# Substitutions in a minibinder against a Tol-Pal-associated thioesterase

Target, the Tol-Pal system-associated acyl-CoA thioesterase from Pseudomonadota: MAEAFHWPARVYWEDTDAGGVVYHARYLAFMERARSEWMRALGWDQGVLRDRDDQVFVVRAMDIDFRAPARLDDQLQVSVRLLECRGASFSVGQRIERDGNLLVEARVRIAAVRASDFRPRPIPAALLTELKPLLETP

Starting design, an 83-residue minibinder: MSLRERVREAERRLAELATQEFSSIIELFEAIVAVLRRVGLDPSKVRIVIVVPGPDPRGRIRPEPIGVGDRDDPEAVARALRR

The site combined a target helix (His24 to Glu32), a neighboring strand (Val59 to Phe66) and nearby loops. The binder's second helix lay against the target helix, while its first strand paired with the target strand through backbone hydrogen bonds. All structures and outcomes here came from computation, with nothing measured.

## 1. P43M/V52I

This mutant ranked better and became the best design so far. In a binder loop, Met43 kept proline's contact with target His24 and also reached Phe66. On the strand, Ile52 preserved valine's backbone pairing and packing with target Arg60. Methionine's longer reach may have helped, although neither substitution was tested alone.

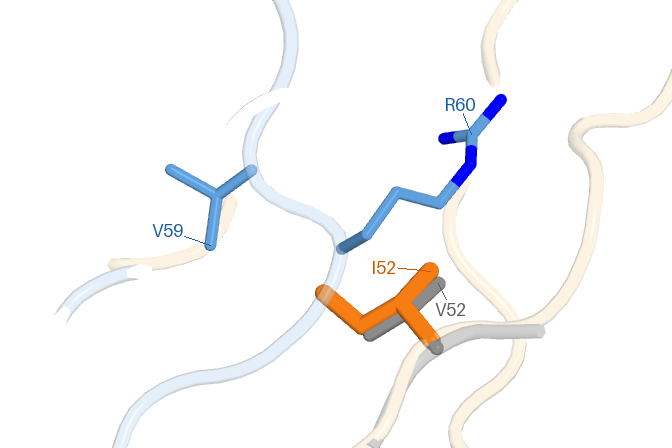
V52I beside target Val59 and Arg60, with the old side chain gray, the new one orange and target residues blue. Dashes in these pictures mark polar contacts in a single prediction; the discussion ignores those that don't recur across predictions.

## 2. I26M/V46F

Predicted affinity decreased. Helical Met26 touched target Ala25 as well as Ala29, while Phe46, like the valine before it, only grazed the target strand. The contacts did not explain the decline.

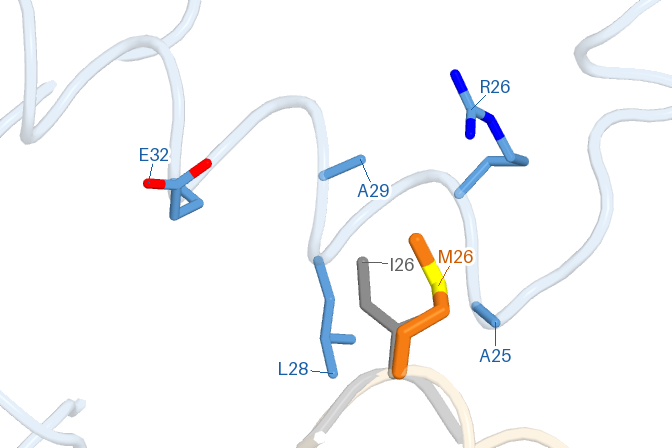
I26M with target Ala25, Leu28 and Ala29.

## 3. V33N/M43I/G59V/R71E

The mutant ranked far worse, and no reliable complex was predicted. Binder Met43 had contacted target His24 and Phe66, and Arg71 had formed a salt bridge with target Asp65; Val33 and Gly59 had been peripheral. Glutamate near Asp65 could have been repulsive, but that remained conjecture.

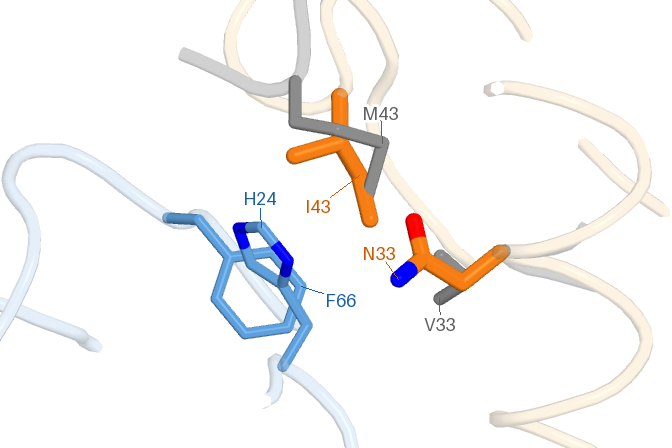
M43I and V33N with target His24 and Phe66.

## 4. I48M/V49L/P53V/P57A

The ranking was essentially unchanged, and mutant 1 was kept. On the binder strand, Met48 retained backbone pairing and added packing against target Ile64 and Phe66, while Leu49 still contacted Asp63. Replacing the loop prolines removed only faint contacts. The strand appeared to tolerate these similar hydrophobic side chains.

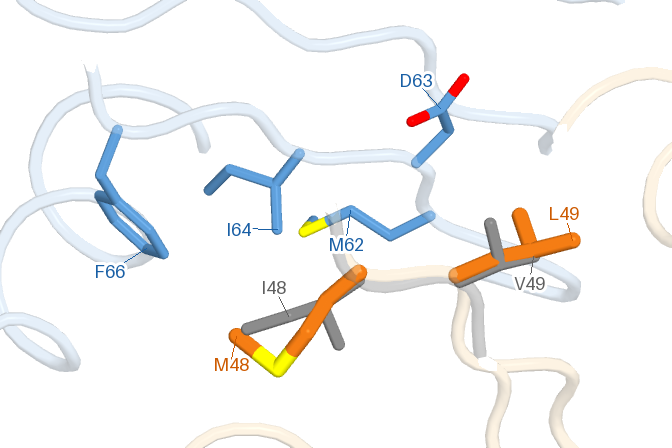
I48M and V49L with target Met62, Asp63, Ile64 and Phe66.

## 5. I26L/I50Y/R58Q/R71I

These substitutions were predicted to impair binding. Binder Leu26 shifted from target Ala29 to Ala25, Tyr50 added packing against target Met62, and Gln58 lost a faint loop contact. Ile71 could not form arginine's salt bridge with target Asp65, and binder Arg47 lost its bridge to Asp63. Weaker charge pairing may have outweighed the added packing.

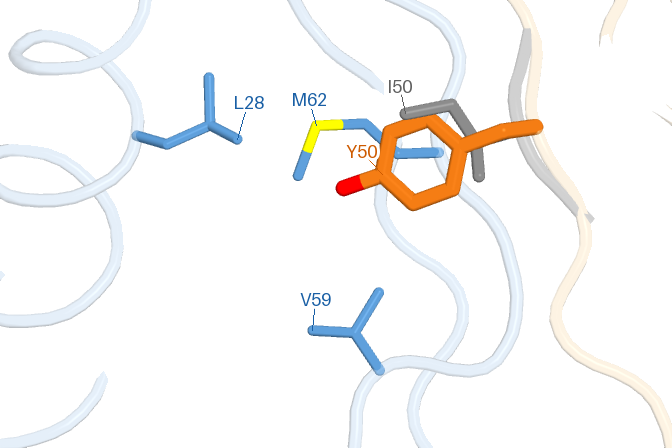
I50Y with target Leu28, Val59 and Met62.

## 6. E30Y/G59K

The pair was computed to be unfavorable. Helical Tyr30 kept glutamate's contact with target Ala25 and added Tyr23, while Lys59 lost glycine's slight contact with target Phe118. Losing glycine may have strained the binder loop, though the contacts gave no clear cause.

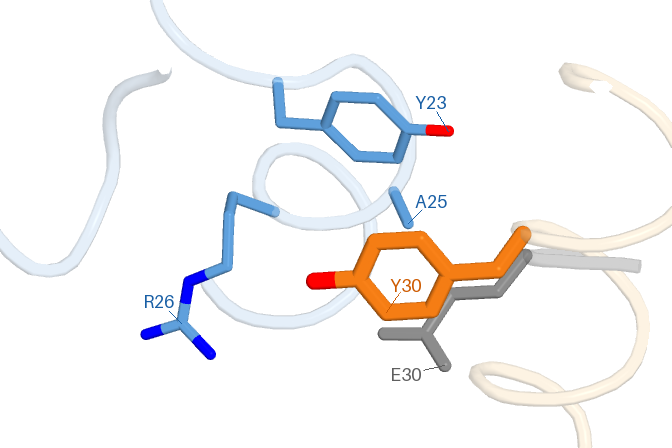
E30Y with target Tyr23, Ala25 and Arg26.

## 7. I25V/F29M/V33E/S44F

Predicted affinity increased, making this the best design so far. On the binder helix, Val25 still met target Val59, and Met29 kept Ala25 and Leu28 while giving up phenylalanine's contacts with His24, Ile64 and Phe66.

Two previously marginal binder positions became engaged. Glu33 lay against target Tyr23 and His24 and hydrogen-bonded to the His24 backbone. In the loop, Phe44 contacted target His24, Phe66, Arg67, Ala68 and Pro69, a surface that serine had scarcely reached. Binder Met43 left Phe66 but gained a backbone hydrogen bond to His24. An aromatic ring beside a polar anchor plausibly suited this patch, although no substitution could be credited individually.

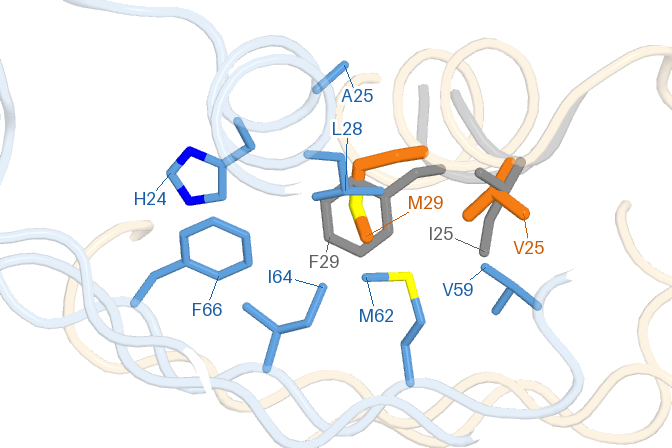
F29M and I25V with target Ala25, Leu28, Val59, Ile64 and Phe66.

## 8. E33Q/V49I/I52M/R58K

This combination ranked far worse. Binder Gln33 still hydrogen-bonded to target His24 but lost Tyr23, and Met43 lost its bond to His24. Ile49 and Met52 preserved their strand contacts, the latter adding target Val59, and Lys58 stayed peripheral. Disturbance around His24 may have contributed, but the contact changes were small for such a decline.

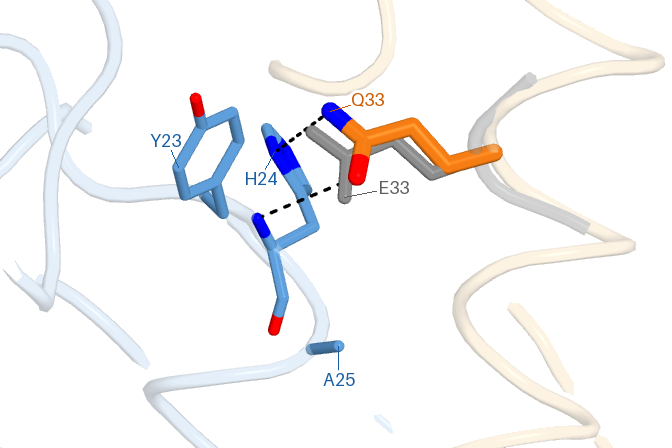
E33Q with target Tyr23, His24 and Ala25.

## 9. R58E/L81W

Binding was predicted to weaken. Binder Glu58 remained marginal. In the third helix, where leucine had made no steady contact, Trp81 spread across target Ala61 to Asp63 and Arg107 to Arg109. Hydrogen bonds from binder Met43 to target His24 and from Ile52 to Arg60 were lost, suggesting that the bulky ring shifted the binder.

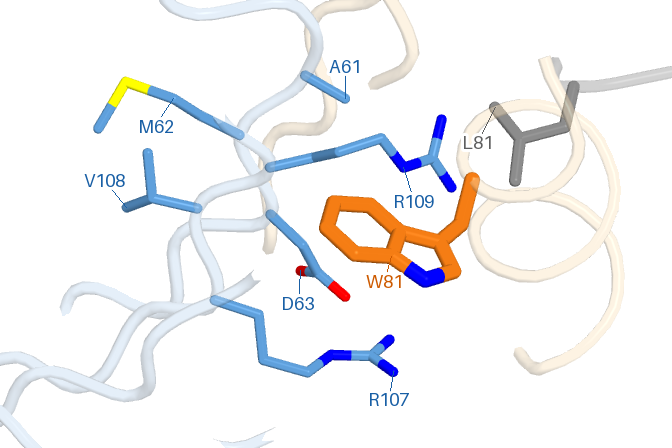
L81W with target Ala61 to Asp63 and Arg107 to Arg109, the old binder overlaid on the new pose.

## 10. V25I/M29F/V49E/I50L

Predicted affinity fell sharply. Binder Ile25 added target Leu28, Phe29 recovered its broad contacts, and Leu50 kept its backbone pairing. Glu49 largely lost valine's contact with target Asp63, possibly through repulsion between the acids. The two hydrogen bonds lost in mutant 9 were again absent.

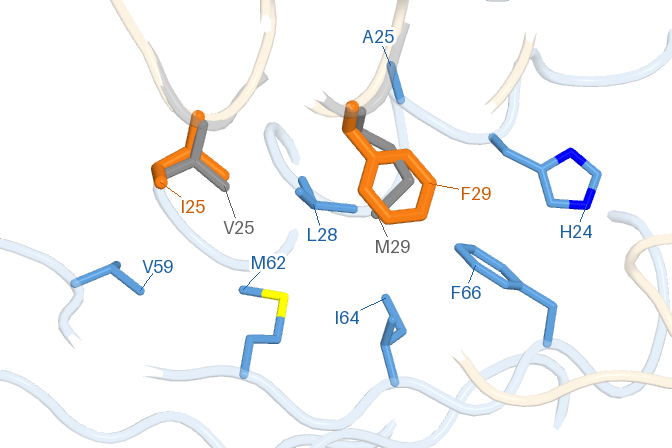
M29F and V25I with target Ala25, Leu28, Val59, Ile64 and Phe66.

## 11. V25Y/I26V/V46A/G54P

The set was computed to be strongly unfavorable. Binder Tyr25 gained packing and hydrogen bonds to target Glu32 and Arg35, and Pro54 settled against Arg60. However, Val26 no longer reached target Ala29, and Ala46 lost the packing and backbone pairing that valine had by then established with Phe66. The losses at these shortened side chains may have outweighed the gains.

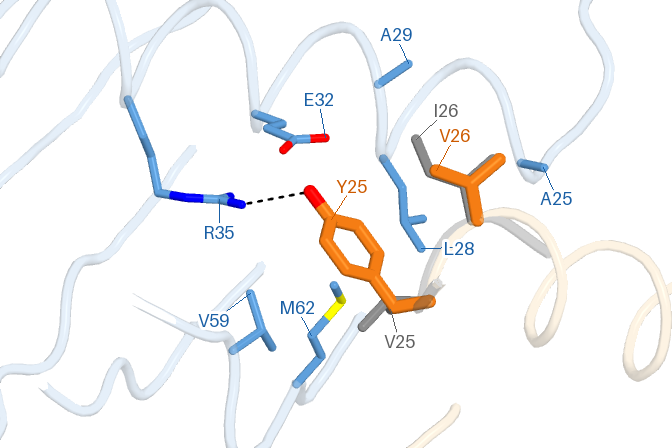
V25Y and I26V with target Leu28, Ala29, Glu32, Arg35 and Val59.

## 12. P74H/L81W

This mutant ranked worse. Binder position 74 stayed clear of the target, while Trp81 covered the same patch as in mutant 9. Binder Arg47 now approached the like-charged target Arg107. Two declines cast suspicion on tryptophan here, though it was never tested alone.

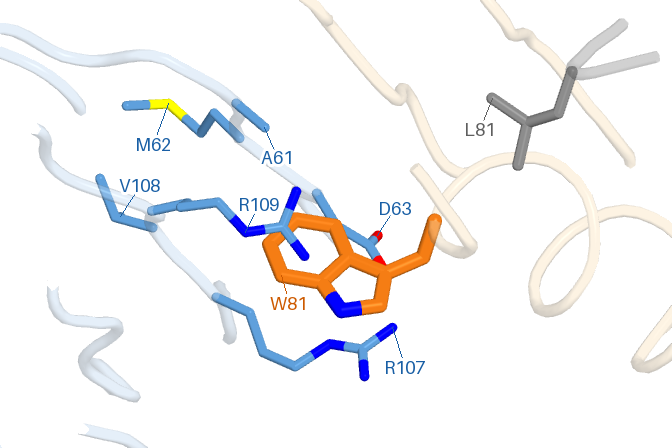
L81W with target Ala61 to Asp63 and Arg107 to Arg109, the old binder superimposed on the new pose.

## 13. M43N/F44V/R47N/R58W

The substitutions were predicted to impair binding severely. Binder Asn43 and Val44 made no steady target contact, giving up the loop's hold on His24 and Phe66 to Pro69. Asn47 traded the salt bridge with target Asp63 for hydrogen bonds, and Trp58 stayed peripheral. The shorter loop side chains probably could not cover the patch.

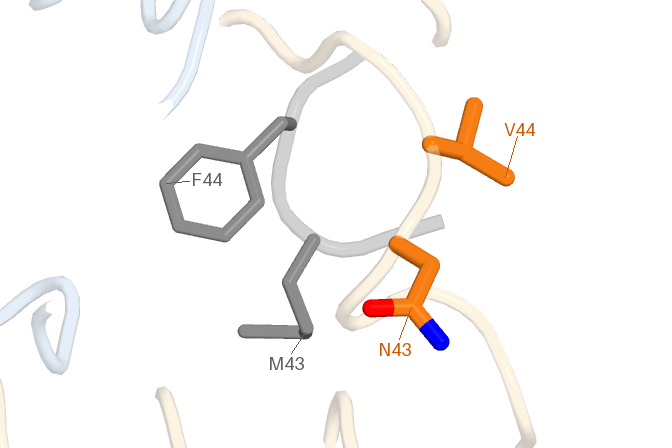
F44V and M43N, with the old binder overlaid on the new pose and no target residue near enough to draw.

## 14. I52T/R58F

Predicted affinity decreased. Binder Thr52 kept all of isoleucine's interactions with target Arg60, and Phe58, like arginine, only brushed Phe118. The contacts offered no explanation.

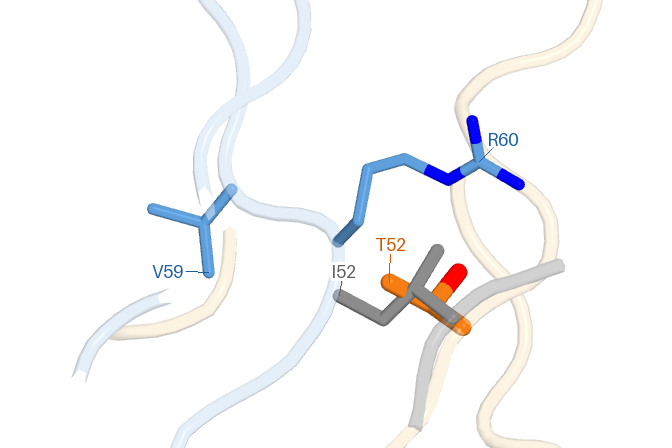
I52T with target Val59 and Arg60.

## 15. I26T/R58K

The pair ranked far worse. Smaller and more polar, binder Thr26 lost isoleucine's contact with target Ala29, while Lys58 remained marginal. Binder Glu33 also left target Tyr23, and Ile52 lost a hydrogen bond to Arg60. Poorer helix packing was plausible, but R58K had also appeared in mutant 8 and could not be excluded.

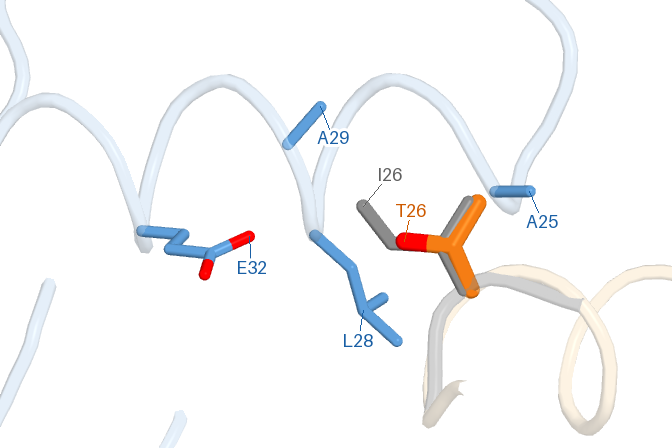
I26T with target Ala25, Leu28 and Ala29.

## 16. M29F/E30D/V46F/D56E

This combination was computed to be highly unfavorable. Binder Phe29 added target Met62, Ile64 and Phe66, while Asp30 and Glu56 made little or no contact. Phe46 lost valine's packing and backbone pairing with target Phe66. As in mutant 11, opening that end of the paired strands may have been costly.

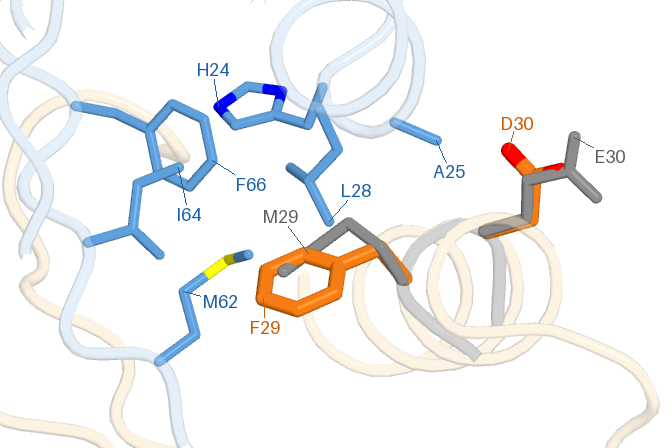
M29F and E30D with target Ala25, Leu28, Met62, Ile64 and Phe66.

## The final design and what the target favors

The best design overall was mutant 7, carrying I25V/F29M/V33E/P43M/S44F/V52I. It ranked far better than the start, and its interface was predicted with confidence.

Final sequence: MSLRERVREAERRLAELATQEFSSVIELMEAIEAVLRRVGLDMFKVRIVIVIPGPDPRGRIRPEPIGVGDRDDPEAVARALRR

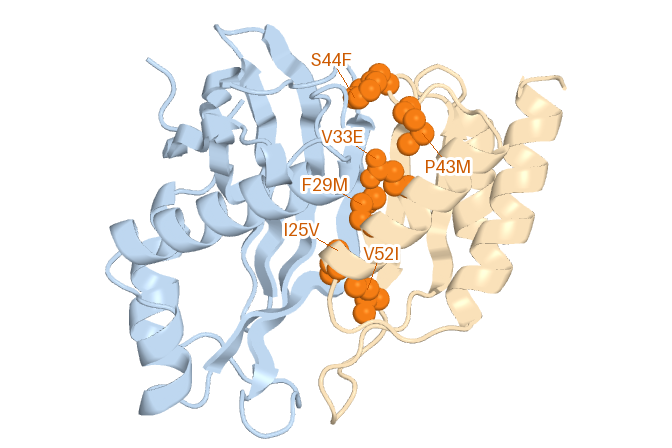
The final complex, with the target pale blue, the binder pale orange and side chains that differ from the start as orange spheres.

The predictions favored a binder strand whose Val46, Ile48, Ile50 and Ile52 paired with the backbone of target Phe66, Ile64, Met62 and Arg60, respectively. Binder Arg47 and Arg71 supplied positive charge opposite target Asp63 and Asp65. Around target His24, the favored arrangement combined a hydrogen-bonding Glu33, a long Met43 and an aromatic Phe44 extending toward Pro69. On the binder helix, moderately sized hydrophobic residues were preferred: Val25 against target Val59, Ile26 against Ala29, and Met29 against Ala25 and Leu28.

Since substitutions always came in groups, the cautions were tentative. The predictions argued against shortening binder residues 43 and 44, placing acids near target Asp63 or Asp65, introducing Trp81, or replacing Ile26, Val46 or even the peripheral Arg58. Larger side chains often added contacts without improving predicted binding, and preserving the strand pairing and the His24 patch appeared to matter more.